Shaping a nanobody interface on CDP-diacylglycerol pyrophosphatase

The surface that this nanobody covers is a patch of β-strands bordered by loops and a little helix, with hydrophobic side chains lying close to acidic ones. It belongs to our target, CDP-diacylglycerol pyrophosphatase from Enterobacteriaceae. Every structure and binding outcome described here is a computational prediction, and none is a measurement.

The target sequence: MVRHRKKYLGLFFAVLVVAGAAGGWYWHEREWKAGALWRIVSEKCVPGEQKNHNPAPCKEVNLQQGYVLLKDLNGPLQFLLMPVERITGIESPELLSPTTPNFFWDAWHERGVMAEKRGAPVPDTAISLAINSPTGRTQNQLHIHISCLRNDIRQTIDKFQYAVGAQWQPFPDNLAGEEWLARTLTPEELKNQSLFINFAQQVGGAAKQMGHFSLALVALKSGKLLALATERDLLHGNPASAEVLQDHTCAILTTPETQKP

The starting nanobody, a VHH of 122 residues: DVQLVESGGGLVQPGGSLRLSCAASGRALSDFTMGWFRQAPGKEREFIGAISQGGGSTYYALSEKGRFTISRDNSKNTLYLQMNSLRPEDTAVYYCAAREGVVGFRTGYKYWGQGTLVTVSS

Here is the predicted structure of the unmutated complex.
Amino acid sequence: MVRHRKKYLGLFFAVLVVAGAAGGWYWHEREWKAGALWRIVSEKCVPGEQKNHNPAPCKEVNLQQGYVLLKDLNGPLQFLLMPVERITGIESPELLSPTTPNFFWDAWHERGVMAEKRGAPVPDTAISLAINSPTGRTQNQLHIHISCLRNDIRQTIDKFQYAVGAQWQPFPDNLAGEEWLARTLTPEELKNQSLFINFAQQVGGAAKQMGHFSLALVALKSGKLLALATERDLLHGNPASAEVLQDHTCAILTTPETQKP
Amino acid sequence: DVQLVESGGGLVQPGGSLRLSCAASGRALSDFTMGWFRQAPGKEREFIGAISQGGGSTYYALSEKGRFTISRDNSKNTLYLQMNSLRPEDTAVYYCAAREGVVGFRTGYKYWGQGTLVTVSS
Repeated sequence: MVRHRKKYLGLFFAVLVVAGAAGGWYWHEREWKAGALWRIVSEKCVPGEQKNHNPAPCKEVNLQQGYVLLKDLNGPLQFLLMPVERITGIESPELLSPTTPNFFWDAWHERGVMAEKRGAPVPDTAISLAINSPTGRTQNQLHIHISCLRNDIRQTIDKFQYAVGAQWQPFPDNLAGEEWLARTLTPEELKNQSLFINFAQQVGGAAKQMGHFSLALVALKSGKLLALATERDLLHGNPASAEVLQDHTCAILTTPETQKP
Repeated sequence: DVQLVESGGGLVQPGGSLRLSCAASGRALSDFTMGWFRQAPGKEREFIGAISQGGGSTYYALSEKGRFTISRDNSKNTLYLQMNSLRPEDTAVYYCAAREGVVGFRTGYKYWGQGTLVTVSS
């Protein structure tokens, strides 16, 4: 009886050691994969531009403005705007410094790369920008997705656009099954103040917990912009991923004015 | 953590008005997004509207069409619901509720009052 207990205790401890080693290996693989975008920026795009005026694999390296532009492999027209510096995401305190580049403006300013890649116009109303929260992303270098807006999201925004003013307020309906705060702004307002700083200052409680949020930006037919924010709610399946508003296949560009099944 | 008590319910004739109060204790109302809900007999609880944590914004269910107004008085730690042009269909138990967080107005309410009955009868 005692000899059989010691045998089973030995097997129990062996199982725990194997489980711990497997857990350690899994964590290491996740951390390495999450650094892939940073390695592209820091080991290829930026050095290549500095040494040889060759930003590859990036489409562009803008050292003066402090960003790179990378064609994402997913979808025909998706690009990522990323800092040249190491900034992990929306949770990073650097984003609330007035000396940090205005990355949402840089992404909006660079949106013409979609039309260039397409070889045809891409109207502003077909475009959306998105930054995911830490729980809604797999990469730990800040990246703003420049891509197409989902058709159904476009339709819902058009229906309610006049109900949203210049101050952060609830969007009147769900978008992609989630609740959002929304505000309108002009392109000049976006240029003059970081959307991260504006959100942190104007939405009570946001500045302390920026990593709980995801932000999106879309155009309105009026020529104004609509900023959108969602909050992490893991119990209801919301990881705070504004990318859920995007369609990387760009169906909005090939769909007629009618949205019939 | 916060305790909510509704009051001001009662019997009212169609077309009448009623003002509900929601008194909070334990924590400041300004720490929460506050909502009003109602539940008619045999029906699911229905969202009426909410007021933001900072108090600068109100949001109403589309079905209310301007008959109801939500306000708060932070100095009295009290939330209000003003109901006008009442109809028999508005007969329900009315609840106030509080939620943590700054986004979301329809769901995620953690703290609830016990409710106050409003009866609209011809």

Numbering runs sequentially along each chain, without an antibody numbering scheme. At the start, most of the interface comes from the binder's CDR3 loop. Its V102 rests against target V203 and F213, its V103 sits among target W180, L181, F213, T230 and E231, and each valine hydrogen bonds to E231 through its backbone. The backbones of binder F105, R106 and T107 bond to target E179, as does the T107 side chain. Binder F105 also touches target P170, and R106 bonds to the backbone of target P172. From CDR2, Y59 lies against these prolines and also bonds to the P172 backbone.

Each mutant is built on, and compared with, the working design, meaning the best design so far. All mutations are in the binder.

Now, when it comes to G101Y with G104Y, predicted binding gets far worse. These CDR3 glycines only graze the target, G101 at E231 and G104 at E179. The mutant cannot be placed reliably, so we have no new contacts to read. Glycine takes little room and permits unusual backbone angles, so the tyrosines may crowd or reshape the loop, although we cannot separate their effects.

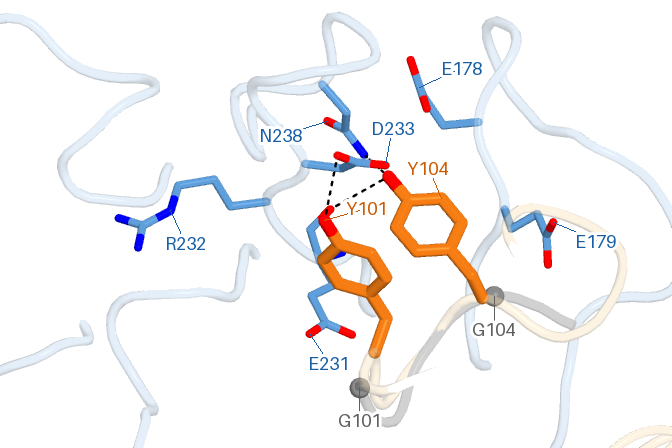
Binder mutations G101Y and G104Y near target E179, E231 and D233, with old side chains in gray, new ones in orange and target residues in blue. Dashes in these pictures mark polar contacts in a single prediction; some don't hold up in repeat predictions, and the text doesn't count them.

Computed affinity following V103S turns out far lower. The valine nestles against target W180 and the strand residues L181, F213 and E231, whereas the serine mutant has no dependable pose. Serine is smaller and polar, which suggests that the loop, as it sits here, relies on the valine's nonpolar bulk.

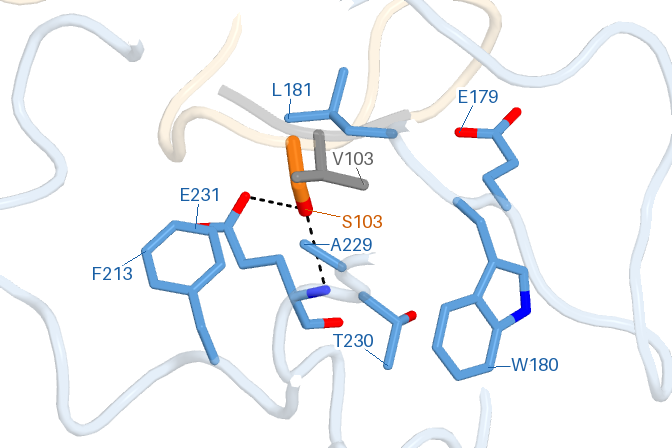
Binder mutation V103S among target W180, L181, F213 and E231.

With V102Y applied, binding is expected to be reduced. The valine lies between target V203, in a loop, and F213, on a strand. Where the tyrosine would go is uncertain, but its long, rigid ring may be a poor fit for a space that accepts a compact branched side chain.

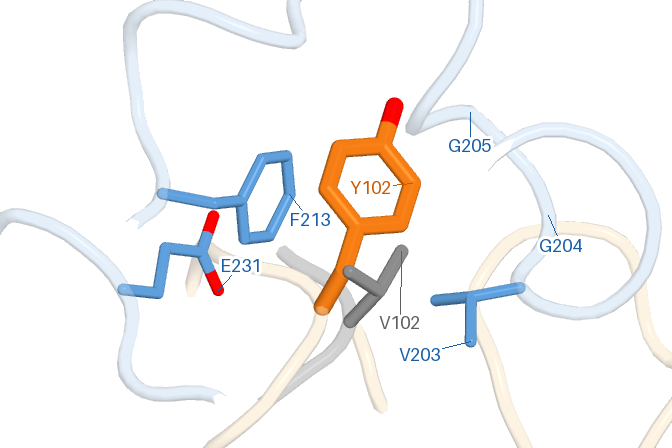
Binder mutation V102Y beside target V203, G205 and F213.

V102S and V103N, when placed in the working design, shift modelled binding very unfavorably. The valines supply the hydrophobic contact around target F213, and their polar replacements yield no trustworthy complex. Burying a polar group is costly unless it finds a partner, which could be the trouble at either position. The starting nanobody remains the working design.

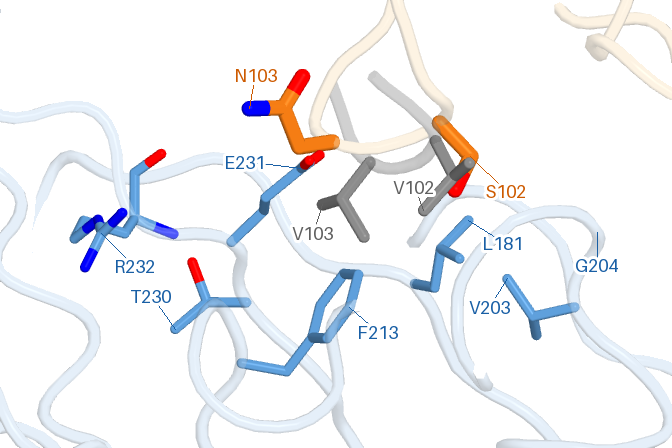
Binder mutations V102S and V103N, laid onto the earlier design's pose, near target L181, V203, F213 and E231.

Due to V102I, the predicted interaction is reinforced. Isoleucine keeps the valine's contact with target F213 and its backbone hydrogen bond to E231, while leaning on target G205 instead of V203. Farther along the loop, binder R106 gains a salt bridge with target E179. A side chain that is one carbon larger, yet still branched and aliphatic, seems to suit this edge of the site. V102I enters the working design.

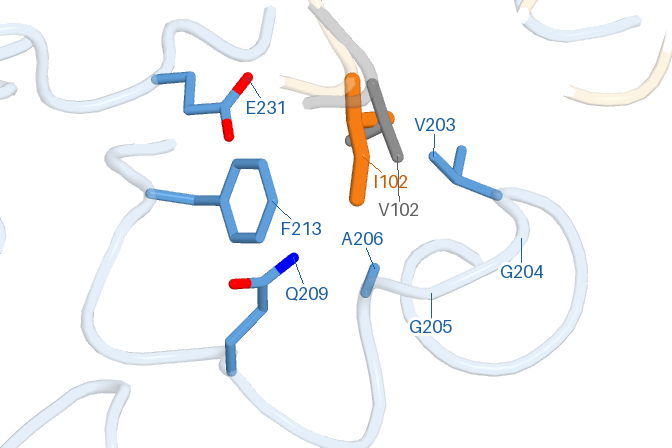
Binder mutation V102I with target V203, G205, F213 and E231.

When it comes to I102F with G104P, computed binding gets much worse. Beforehand, I102 fits against target G205 and F213, and G104 brushes target E179 and E231. Afterward, no reliable pose emerges. Phenylalanine may have the same difficulty as tyrosine at 102, or proline may force an unsuitable bend in the backbone, and this pair cannot tell us which.

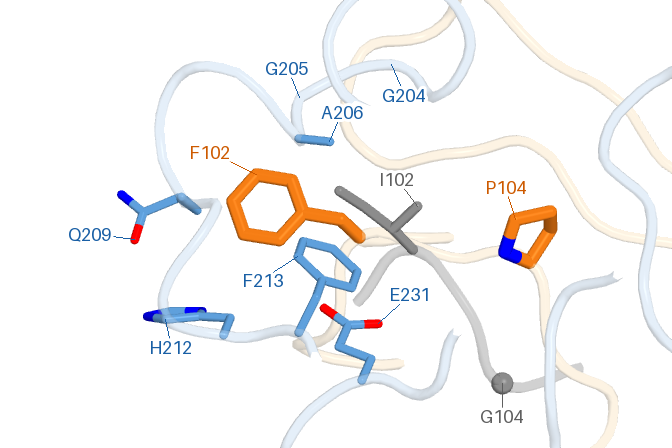
Binder mutations I102F and G104P near target G205, A206, F213 and E231.

Predicted affinity following V103S, this time next to I102, turns out far lower. The valine still occupies its place among target W180, L181, F213, T230 and E231, and with serine the binder again has no well-defined position. The larger neighbor apparently cannot make up for the lost packing.

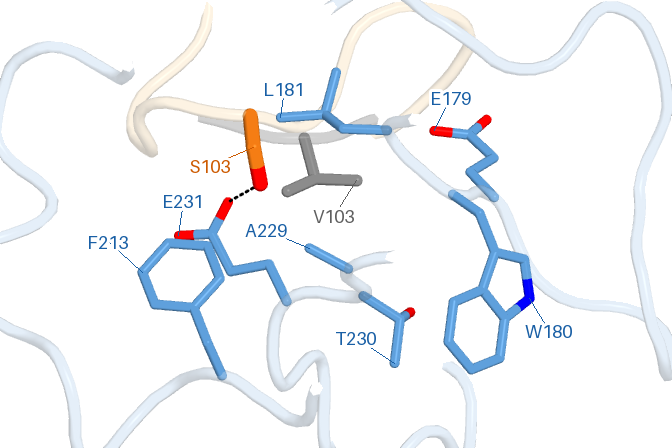
Binder mutation V103S with target W180, L181, F213, T230 and E231 around it.

With T107H applied, modelled binding is reduced. Threonine hydrogen bonds to the target loop residue E179 through its hydroxyl and its backbone. Histidine merely lies against that glutamate, with the bonds gone. A short hydroxyl side chain probably lets the carboxylate approach side chain and backbone together, a geometry that the ring does not reproduce. We keep T107.

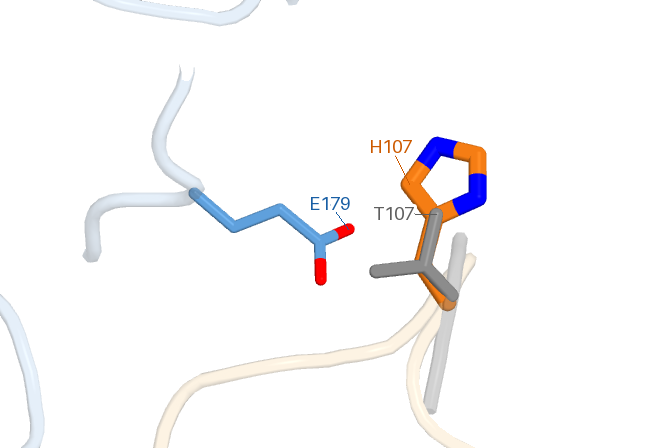
Binder mutation T107H next to target E179.

G104I and K110D, when placed in the working design, shift predicted binding favorably. Position 104 trades glancing contact with target E179 and E231 for an equally light touch on P170. At 110, also in CDR3, lysine has no steady partner, whereas aspartate hydrogen bonds to the target loop residue H236.

The binder's pose also shifts. Its R99 gains a salt bridge with target E231, its F105 leaves target P170 to settle against E179 and W180, and its V103 loses contact with target W180 and T230. The gain may come from this rearrangement as a whole, so neither mutation can take the credit alone. Both are carried forward.

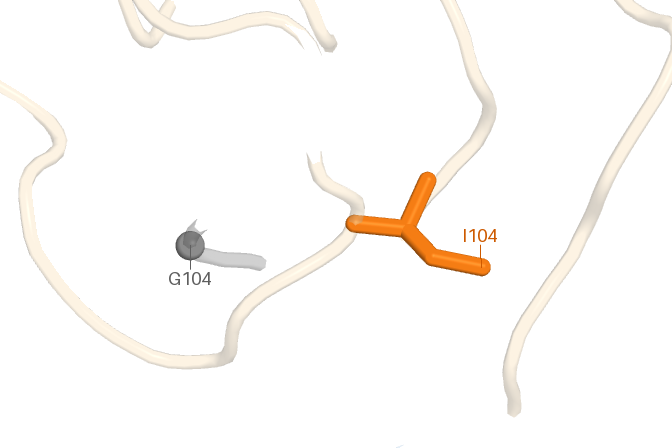
Binder mutation G104I, with the old binder laid onto the new pose and no target residue close enough to be drawn.

Due to V103S in this working design, the computed interaction is greatly reinforced. Serine gives up the valine's contact with target F213, but stays against L181 and E231, keeps the backbone bond to E231 and adds a side-chain hydrogen bond to it. Binder I104 also settles onto target P170.

Why does a mutation that was twice predicted to be very harmful now help? In the shifted pose, the valine has already lost part of its packing. We can infer that its bulk now matters less, while a hydroxyl is well placed to meet the glutamate. V103S joins the working design.

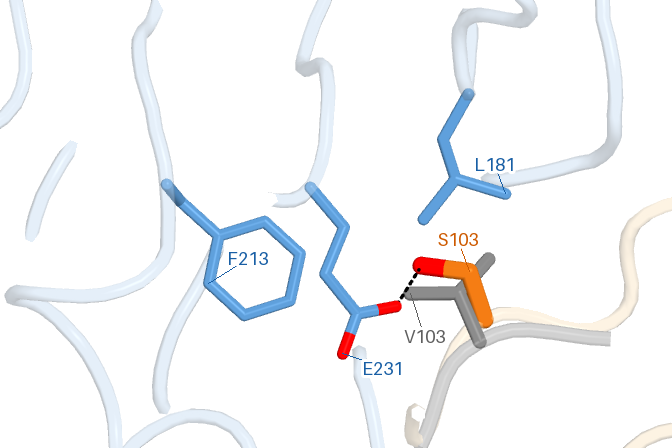
Binder mutation V103S beside target L181, F213 and E231.

Now, when it comes to T107Y, predicted binding gets worse. Tyrosine still lies against target E179 and keeps the backbone bond, but the threonine's side-chain bond disappears. Next door, binder R106 loses its packing against E179 and moves its hydrogen bond from the backbone of target F171 to that of P172. Tyrosine has a hydroxyl too, but probably holds it too far out to stand in for threonine, so T107 stays.

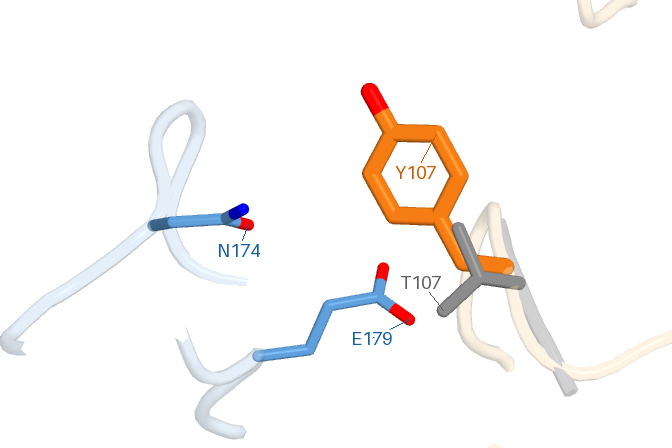
Binder mutation T107Y near target N174 and E179.

Modelled affinity following I104M turns out about the same. Isoleucine rests on the target loop residue P170, which methionine only skims. Binder S103 also loses its packing against target E231, and binder R106 its bond to the target F171 backbone. The contacts do not explain why these losses cost so little. The working design retains I104.

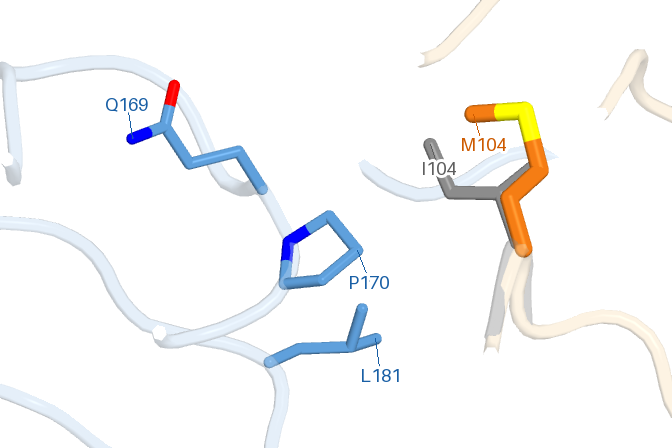
Binder mutation I104M with target Q169, P170 and L181.

With F105V and R106H applied, binding is expected to be sharply reduced. Phenylalanine spans target E179, W180 and L181, but valine does not reach W180. Histidine at 106 still hydrogen bonds to E179 and picks up contact with target P170, yet lacks the arginine's salt bridge and its bond to the F171 backbone. In addition, binder T107 loses its hydrogen bonds to E179, and binder I104 comes away from P170. Losing the phenyl ring, the positive charge or both may loosen this whole stretch. Neither mutation is kept.

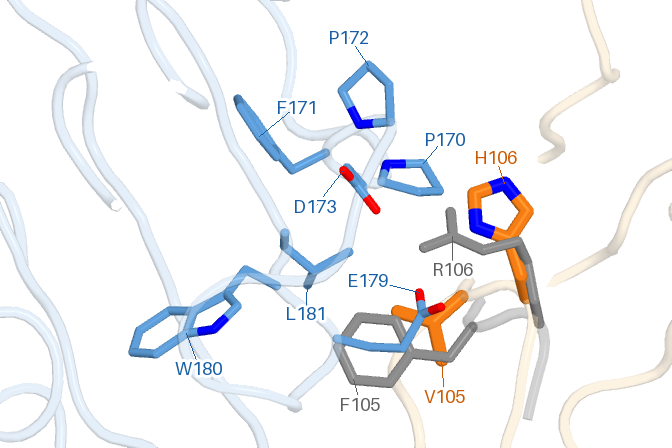
Binder mutations F105V and R106H among target P170, F171, E179, W180 and L181.

S103G and F105Y, when placed in the working design, shift computed binding very unfavorably. Glycine removes the hydroxyl that bonds to target E231 and makes the backbone more flexible. Tyrosine adds a polar group to the ring that lies against target W180 and L181. Either could be responsible, and the mutant's placement is too uncertain to say more. The pair is set aside.

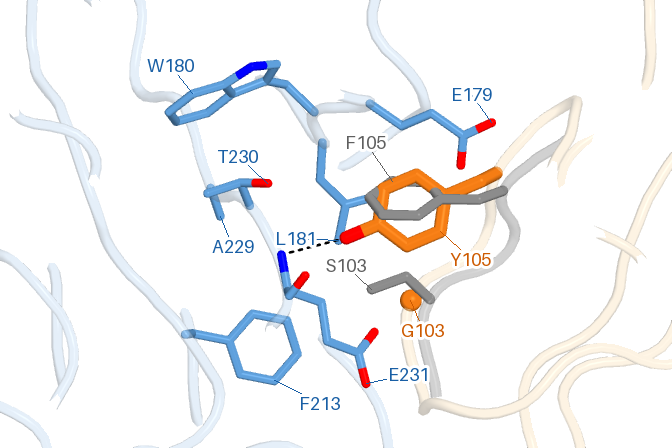
Binder mutations S103G and F105Y near target E179, W180, L181 and E231.

Due to F105M with G108E, the predicted interaction is severely undermined. Methionine replaces the flat ring beside target W180 and L181 with a flexible chain. Binder G108, also in CDR3, lightly touches target D233 and H236, so a glutamate there could be crowded, or repelled by the aspartate. With no credible pose these remain possibilities, and the working design is unchanged.

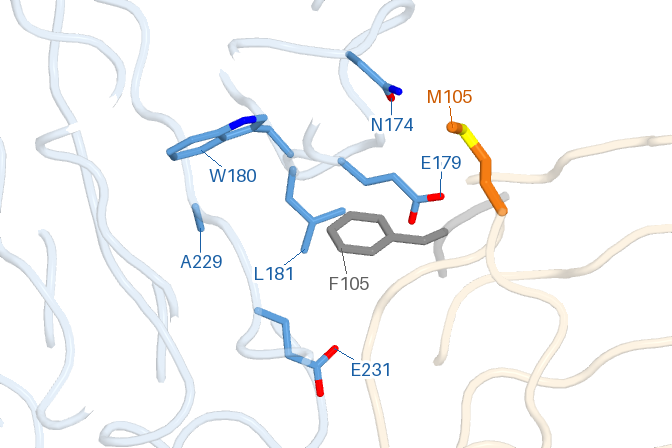
Binder mutation F105M with target E179, W180 and L181.

When it comes to S103M with F105I, modelled binding gets far worse. Methionine extends the contacts at 103 to target W180, F213 and T230, but gives up the serine's side-chain bond to E231. Isoleucine at 105 stays against target E179 and L181 while losing W180, and binder I104 no longer rests on target P170. The added packing seems unable to repay these losses, though we cannot divide the cost between the mutations.

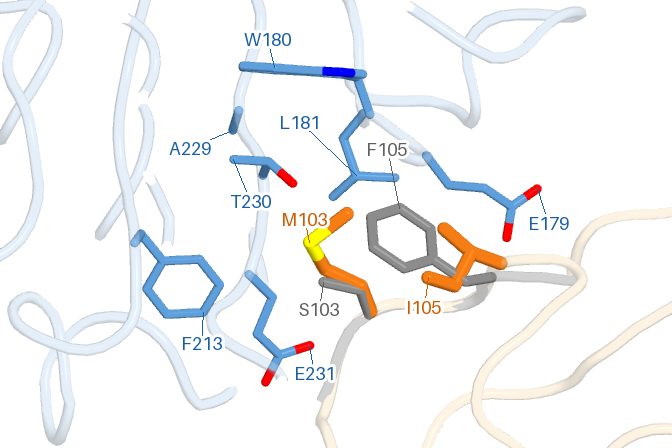
Binder mutations S103M and F105I among target W180, L181, F213, T230 and E231.

The best design in the series carries V102I, V103S, G104I and K110D. Its interface is modelled with confidence, and it is predicted to bind far better than the starting nanobody.

Its sequence: DVQLVESGGGLVQPGGSLRLSCAASGRALSDFTMGWFRQAPGKEREFIGAISQGGGSTYYALSEKGRFTISRDNSKNTLYLQMNSLRPEDTAVYYCAAREGISIFRTGYDYWGQGTLVTVSS

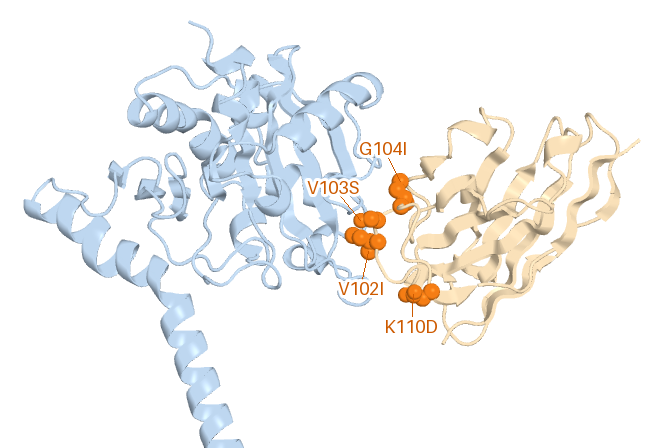
The whole final complex, with the target in pale blue, the binder in pale orange and the side chains that differ from the start as orange spheres.

What, then, does this target want? The predictions favor a CDR3 that holds target E179 and E231 with polar groups while covering the hydrophobic surface nearby. For E179, they favor arginine at binder position 106, with its salt bridge, and threonine at 107, with its short hydroxyl side chain. For E231, they favor a salt bridge from binder R99, backbone bonds from 102 and 103, and serine at 103. That serine is favored only in the pose that comes with I104 and D110, and without them valine does far better.

Around these polar anchors, the preferred design puts a branched aliphatic isoleucine at 102 against target G205, A206 and F213, and phenylalanine at 105 against target W180 and L181. Binder Y59 and I104 cover target P170, with methionine about as good at 104, while binder D110 bonds to target H236.

The predictions argue against aromatic rings at 102 and 107. They also suggest caution in replacing binder G101, F105, R106 or G108, although those positions change only in paired mutants, so their separate importance is uncertain. Above all, they favor choosing each side chain for the pose that the loop currently adopts.